User: The target is the ribosome maturation factor RimM from Slackia, possibly a single domain of it: MQTWANVAVLASVQGLKGRFVAHPAHGLPFLLEPGMRVSFVPPNLDGPRHVKVRDVQHISGDDWLVSFKGVKDRTQAEALVGKFCLVDTDELPEDYEDTLYIDDVAGYAVVDENLGSIGTLTEVLDMPGQSLLSVDRDGREVLIPAVDEFILDIDDEAETILVSIPSGLLNLDSLEAVDEQGEDN

The starting design is a 64-residue minibinder: MTLEERFERLRRRFERLVEQLPPEYREFFYLEMERLKEENGGGASKKAIRRLRRIVKEIAAVLR

The two are predicted to dock like this:
């Protein structure tokens, strides 16, 4: 039995030769690779329902340039804009869904289940091996590691992130990070 | 809130939003929800909650 996963969306057509700007599906890295077989949702009733990925190139951020075998011109490409790209999960890493999804949360209220309102999330700092939530708390920055132990819930309707953090994190600007690194000051 | 309560909140949002989709998208998302229920063998998990949140976000993006 094959299982299919949505791994990307075709956001727009790029140029005249059947190329797309594609974005990863929410919460995933960009998983399309040359040679993968892609099925579309909604299905393309007036053209190819299944194609193989031809070329993949990172542009910047979430923008990836993708082309498909057999999709060669702008008219064919425009019929596919907005569709999901489904791939057989056998072609994906076993843990492809294990990534914490923290994109699209700038501006959310950050609330601790015990300490109450923390502040407003201003940005996610993407660092090697670890991401940090930068929270504005009355004009001061509070940095919260973006890990499952601290992030309990994300409520997109209320635009709220529920966390559970040590209260000491609220009283410390940058000193906790220095202590963990072995100090030179 | 318990994991079950958080999952149920998302499930209710799924139900409210999925009915607003064009039929072609709706079928896909109902299949995704059925797979999630099969994997969620008697209780909510953090993995199930993250997956359901992703589904709800995808529906919301289509409706925009």
């Amino acid at each position: 039995m094959q299982t299919w996963a949505n791994v990307a969306v075709l956001a727009s057509v790029q140029g005249l030769k059947g190329r797309f700007v594609a974005h990863p599906a929410h919460g995933l890295p960009f998983l399309l690779e040359p040679g993968m077989r892609v099925s579309f949702v909604p299905p393309n009733l007036d053209g190819p329902r299944h194609v193989k990925v031809r070329d993949v190139q990172h542009i910047s951020g979430d923008d990836w340039l993708v082309s498909f075998k057999g999709v060669k011109d702008r008219t064919q490409a425009e019929a596919l804009v907005g569709k999901f790209c489904l791939v057989d999960t056998d072609e994906l890493p076993e843990d492809y869904e294990d990534t914490l999804y923290i994109d699209d949360v700038a501006g959310y209220a950050v609330v601790d289940e015990n300490l109450g309102s923390i502040g407003t999330l201003t940005e996610v700092l993407d660092m090697p091996g670890q991401s940090l939530l930068s929270v504005d708390r009355d004009g001061r920055e509070v940095l919260i590691p973006a890990v499952d132990e601290f992030i309990l819930d994300i409520d997109d309707e209320a635009e709220t992130i529920l966390v559970s953090i040590p209260s000491g994190l609220l009283n410390l600007d940058s000193l906790e990070a220095v202590d963990e690194q072995g100090e030179d000051n | 809130m318990t994991l079950e309560e958080r999952f149920e909140r998302l499930r209710r949002r799924f139900e409210r939003l999925v009915e607003q989709l064009p039929p072609e998208y709706r079928e896909f998302f109902y299949l995704e929800m059925e797979r999630l229920k099969e994997e969620n063998g008697g209780g909510a998990s953090k993995k199930a909650i993250r997956r359901l949140r992703r589904i709800v976000k995808e529906i919301a993006a289509v409706l925009r």

How does it sit?

Advisor: Helix 1 lays arginines along the target's Asp153, Asp155 and Glu157. Helix 2 sets aromatic rings against Val41, Pro42, Phe84 and Leu86, and helix 3 reaches Glu97, Asp148 and Asp156 with basic side chains. All structures and binding effects here are model predictions, so experiments might show something different.

User: What does the mutation Glu24→Asp do in the first round?

Advisor: The binder's Glu24, in helix 2, rests on the target's Pro42. The mutant is more likely to bind, by the model, and becomes the parent sequence. Asp24 still touches Pro42, while binder Lys46 gains contact with target Asp148 and Arg35 leaves Thr3. The contacts offer no clear explanation.

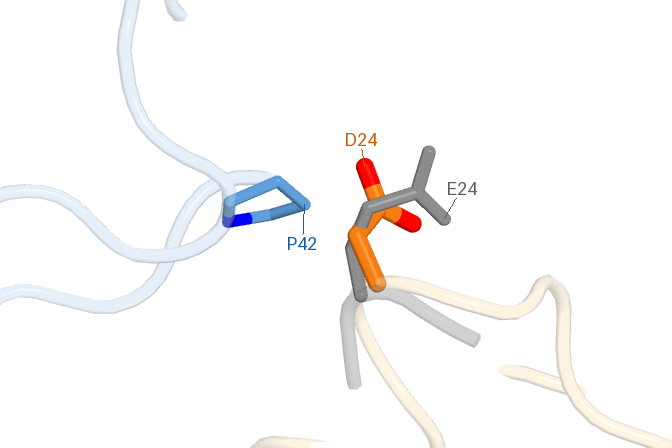
Glu24→Asp beside Pro42, with the old side chain gray, the new one orange and target residues blue. Here and below, any dashes link polar atoms that lie close in one sampled model; a bond that most other predictions lack is treated as absent in the text.

User: What about Arg50→Ile?

Advisor: Arg50, in helix 3, lies against the target's Leu100 and forms a salt bridge with Asp148. The model rates this mutant less likely to bind. Isoleucine keeps the Leu100 contact, so the lost charge pair is the probable cost.

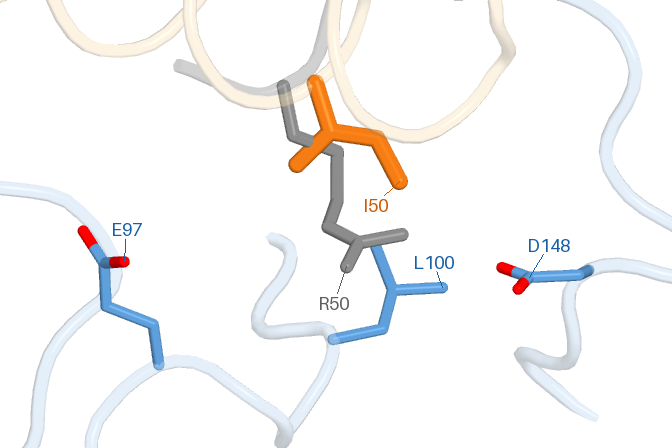
Arg50→Ile with the target's Glu97, Leu100 and Asp148.

User: And Arg50→His?

Advisor: This replaces the same link to Leu100 and Asp148. Binding becomes far less likely, by the model, with no reliable placement. Histidine, short and mostly neutral, may replace neither arginine's charge nor its packing.

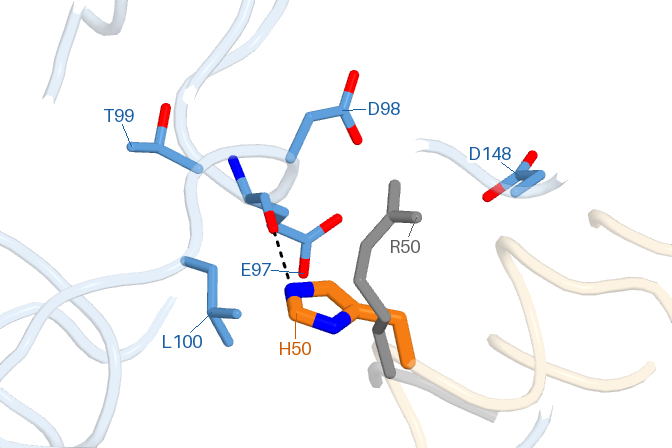
Arg50→His near the target's Leu100 and Asp148.

User: How does Lys46→Glu fare?

Advisor: Lys46, in helix 3, touches the target's Asp148 and hydrogen-bonds to its backbone. The mutant is predicted to be much less likely to bind, and its position is uncertain. Glutamate cannot donate that bond and probably repels the aspartate.

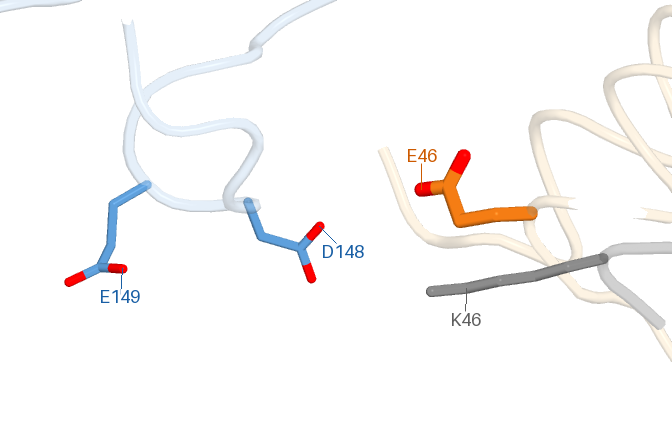
Lys46→Glu beside the target's Asp148 and Glu149.

User: What happens with Arg54→Ile?

Advisor: Arg54, in helix 3, contacts the target's His26 and Leu28, bonds to the His26 backbone and pairs with Glu97. By the model, binding is less likely. Ile54 retains only the His26 packing, suggesting that arginine's polar tip matters.

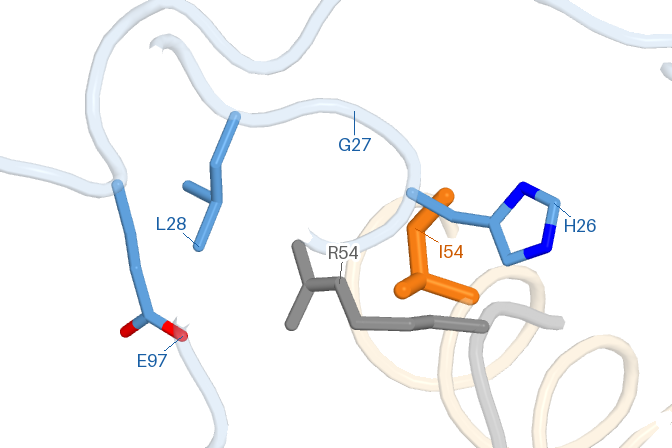
Arg54→Ile with the target's His26, Leu28 and Glu97.

User: And Tyr25→Arg?

Advisor: Tyr25, in helix 2, lies on the target's Pro42 and Phe84 and bonds to the Gly82 backbone. The modelled likelihood of binding hardly changes, and the parent stays. Arginine loses Phe84 but keeps the other two contacts, so a ring seems optional.

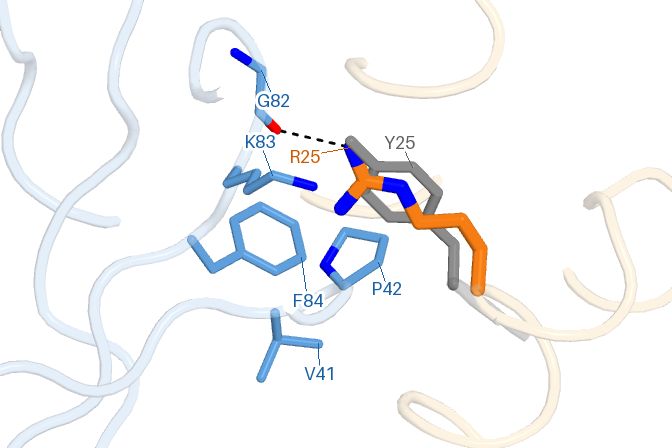
Tyr25→Arg among the target's Pro42, Gly82 and Phe84.

User: What does Arg53→His do?

Advisor: Arg53, in helix 3, pairs with the target's Asp103 and Asp156, bonds to the Asp103 backbone and touches Ile154. The mutant is far less likely to bind, by the model, which finds no dependable arrangement. Histidine probably lacks the reach and charge to join both acids.

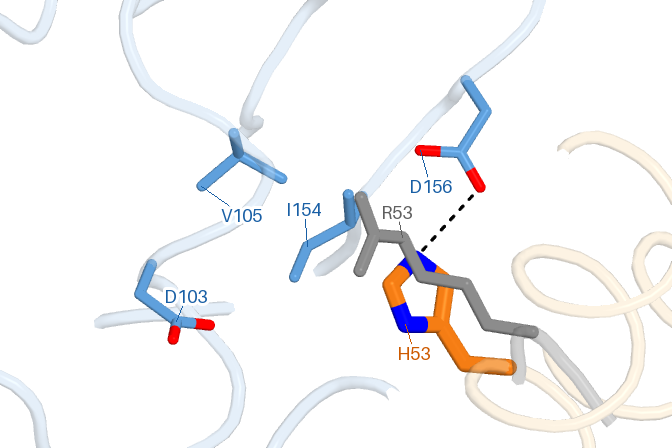
Arg53→His with the target's Asp103, Ile154 and Asp156.

User: How about Lys47→Tyr?

Advisor: Lys47, in helix 3, only grazes the target's Glu97. The model makes binding much less likely and cannot place the binder with confidence. So faint a contact doesn't explain this, though losing a positive charge near an acidic surface may contribute.

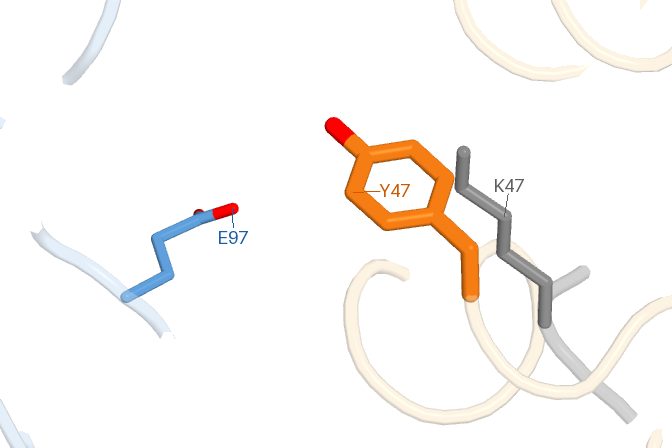
Lys47→Tyr near the target's Glu97.

User: And Phe28→Ile?

Advisor: Phe28, in helix 2, nestles against the target's Val41, Phe84 and Leu86. Predicted binding becomes far less likely, with no settled placement. Isoleucine is also hydrophobic, but probably too small and differently shaped to cover this patch.

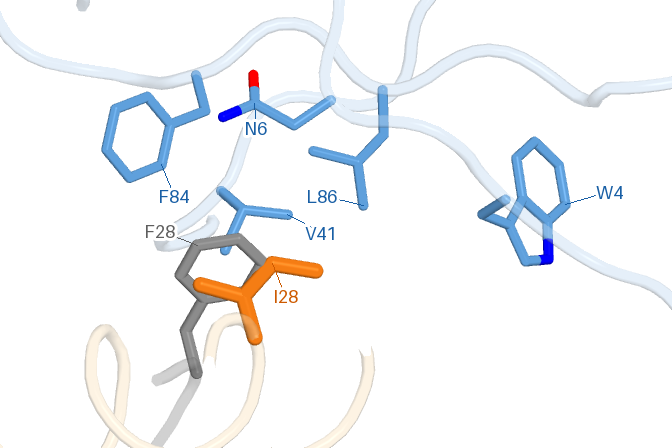
Phe28→Ile with the target's Val41, Phe84 and Leu86.

User: What about Arg54→Met?

Advisor: The parent still has Arg54 on the target's His26, Leu28 and Glu97. This mutant is less likely to bind, by the model. Methionine, like isoleucine, touches only His26, so a longer nonpolar chain apparently cannot replace the hydrogen bond and salt bridge.

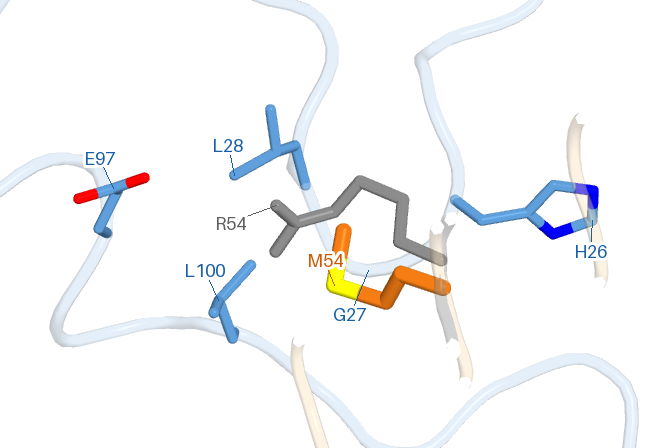
Arg54→Met with the target's His26, Leu28 and Glu97.

User: How does Arg13→Tyr fare?

Advisor: Arg13, in helix 1, lies against the target's Glu157 and forms a salt bridge with it. The model finds the mutant more likely to bind, so it becomes the parent sequence. Tyrosine keeps the packing without the charge pair. Perhaps a ring covers this spot better, though the contacts don't establish why.

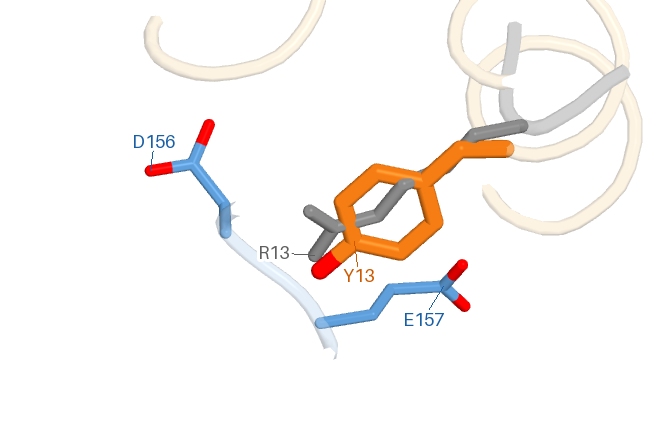
Arg13→Tyr beside the target's Asp156 and Glu157.

User: And Glu32→Gln?

Advisor: Glu32, in helix 2, has no persistent contact with the target. Binding is much less likely, by the model. Gln32 bonds to the target's Trp4 backbone, while binder Glu58 leaves His26 for Asn6. That rearrangement may outweigh the new bond.

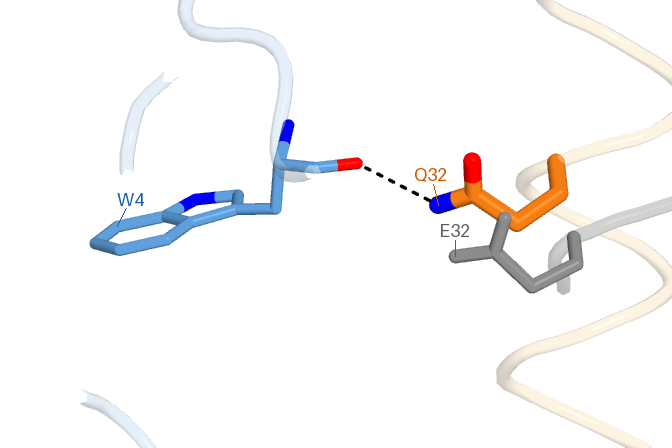
Glu32→Gln beside the target's Trp4.

User: What happens with Arg54→Glu?

Advisor: This reverses the charge of the arginine touching the target's His26, Leu28 and Glu97. The mutant is predicted to be far less likely to bind, and has no trustworthy placement. Repulsion from Glu97 would explain why it fares worse than isoleucine or methionine.

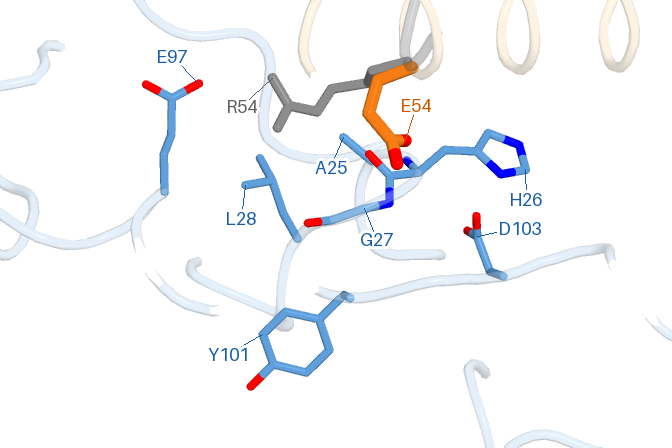
Arg54→Glu, laid onto the parent's pose, with the target's His26, Leu28 and Glu97.

User: What about Arg35→Gln?

Advisor: Arg35, in helix 2, hydrogen-bonds to the target's Trp4 backbone. By the model, the mutant is far more likely to bind, and it is the new parent sequence. Gln35 touches Gln2 and Trp4 and bonds to the backbones and side chains of Thr3 and Trp4. Binder Phe28 now also reaches Trp4 and Asn6, and Glu32 meets Trp4. The shorter amide, both donor and acceptor, probably lets the target's N-terminal stretch settle closer.

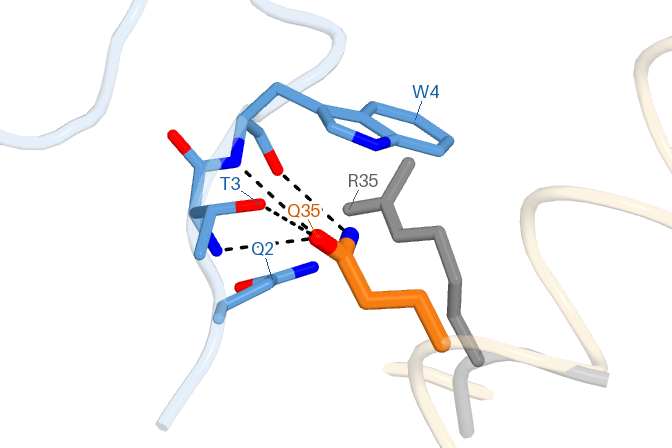
Arg35→Gln with the target's Gln2, Thr3 and Trp4.

User: And Glu39→Arg?

Advisor: The binder's Glu39, in helix 2, rests on the target's Met1. The mutant is about as likely to bind, by the model, so the parent stays. Arg39 touches Thr3, bonds to Tyr96 and pairs with Glu97, but binder Gln35 and Arg51 lose their contacts with Gln2. Gains and losses may cancel.

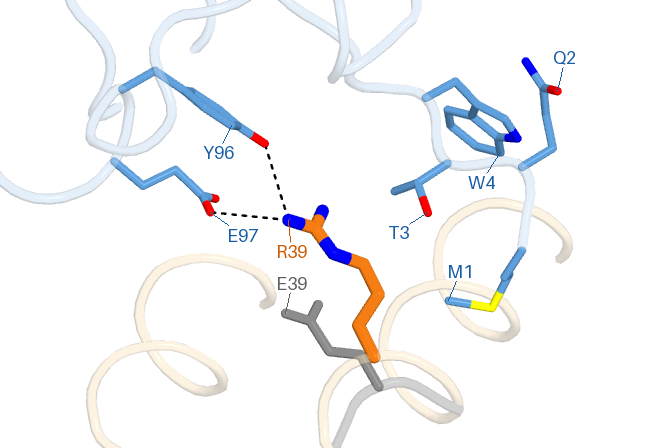
Glu39→Arg with the target's Met1, Thr3, Tyr96 and Glu97.

User: How does Arg51→Glu fare?

Advisor: Arg51, in helix 3, lies against the target's Gln2 and Glu97, hydrogen-bonding to the first and pairing with the second. The model judges binding much less likely. Glu51 sits close to Glu97 and probably repels it, and binder Gln35 loses part of its hold on Gln2 and Thr3.

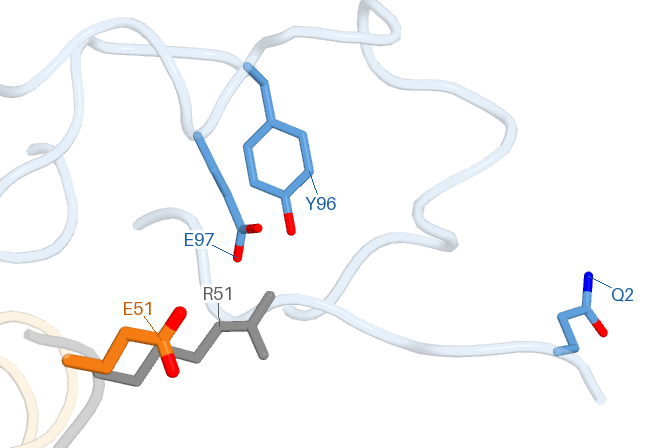
Arg51→Glu with the target's Gln2 and Glu97.

User: And Glu39→Phe?

Advisor: The parent's Glu39 still touches the target's Met1. The predicted chance of binding is essentially unchanged, and the mutation is not kept. The ring only brushes Met1, suggesting a tolerant position at the interface's edge.

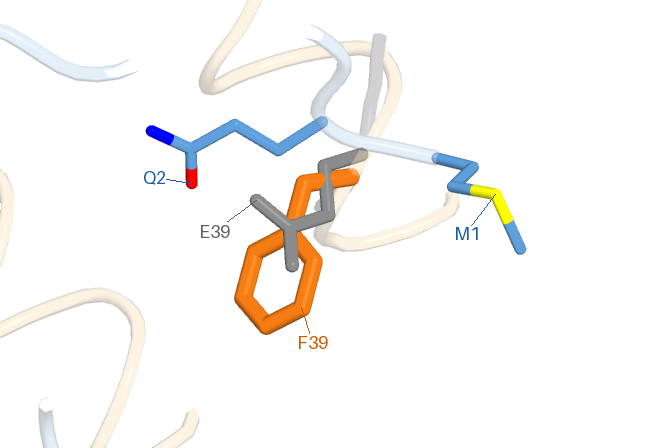
Glu39→Phe near the target's Met1 and Gln2.

User: Which design comes out best?

Advisor: The one carrying Arg13→Tyr/Glu24→Asp/Arg35→Gln, which by the model is far more likely to bind than the start and has a confidently predicted interface: MTLEERFERLRRYFERLVEQLPPDYREFFYLEMEQLKEENGGGASKKAIRRLRRIVKEIAAVLR

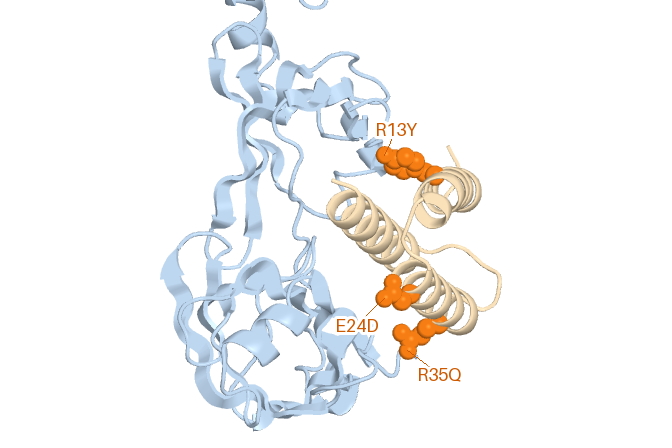
The whole final complex, with the target pale blue, the binder pale orange and the changed side chains as orange spheres.

User: So what does this target want from a binder?

Advisor: The predictions favor long, positive side chains on helix 3, facing the target's acidic loops: Lys46 and Arg50 at Asp148, Arg51 and Arg54 at Glu97, and Arg53 toward Asp103 and Asp156. On helix 2, they favor Phe28's ring on the patch of Val41, Phe84 and Leu86, and glutamine at 35 to bond with Thr3 and Trp4. Tyr13 and Asp24 help, and Lys47 and Glu32 are worth keeping, for less certain reasons. Binder positions 25 and 39 tolerate the changes tried.

They argue against acids at binder positions 46, 51 and 54, histidine or nonpolar replacements for the helix 3 arginines where tried, and trading Phe28 for a smaller branched side chain.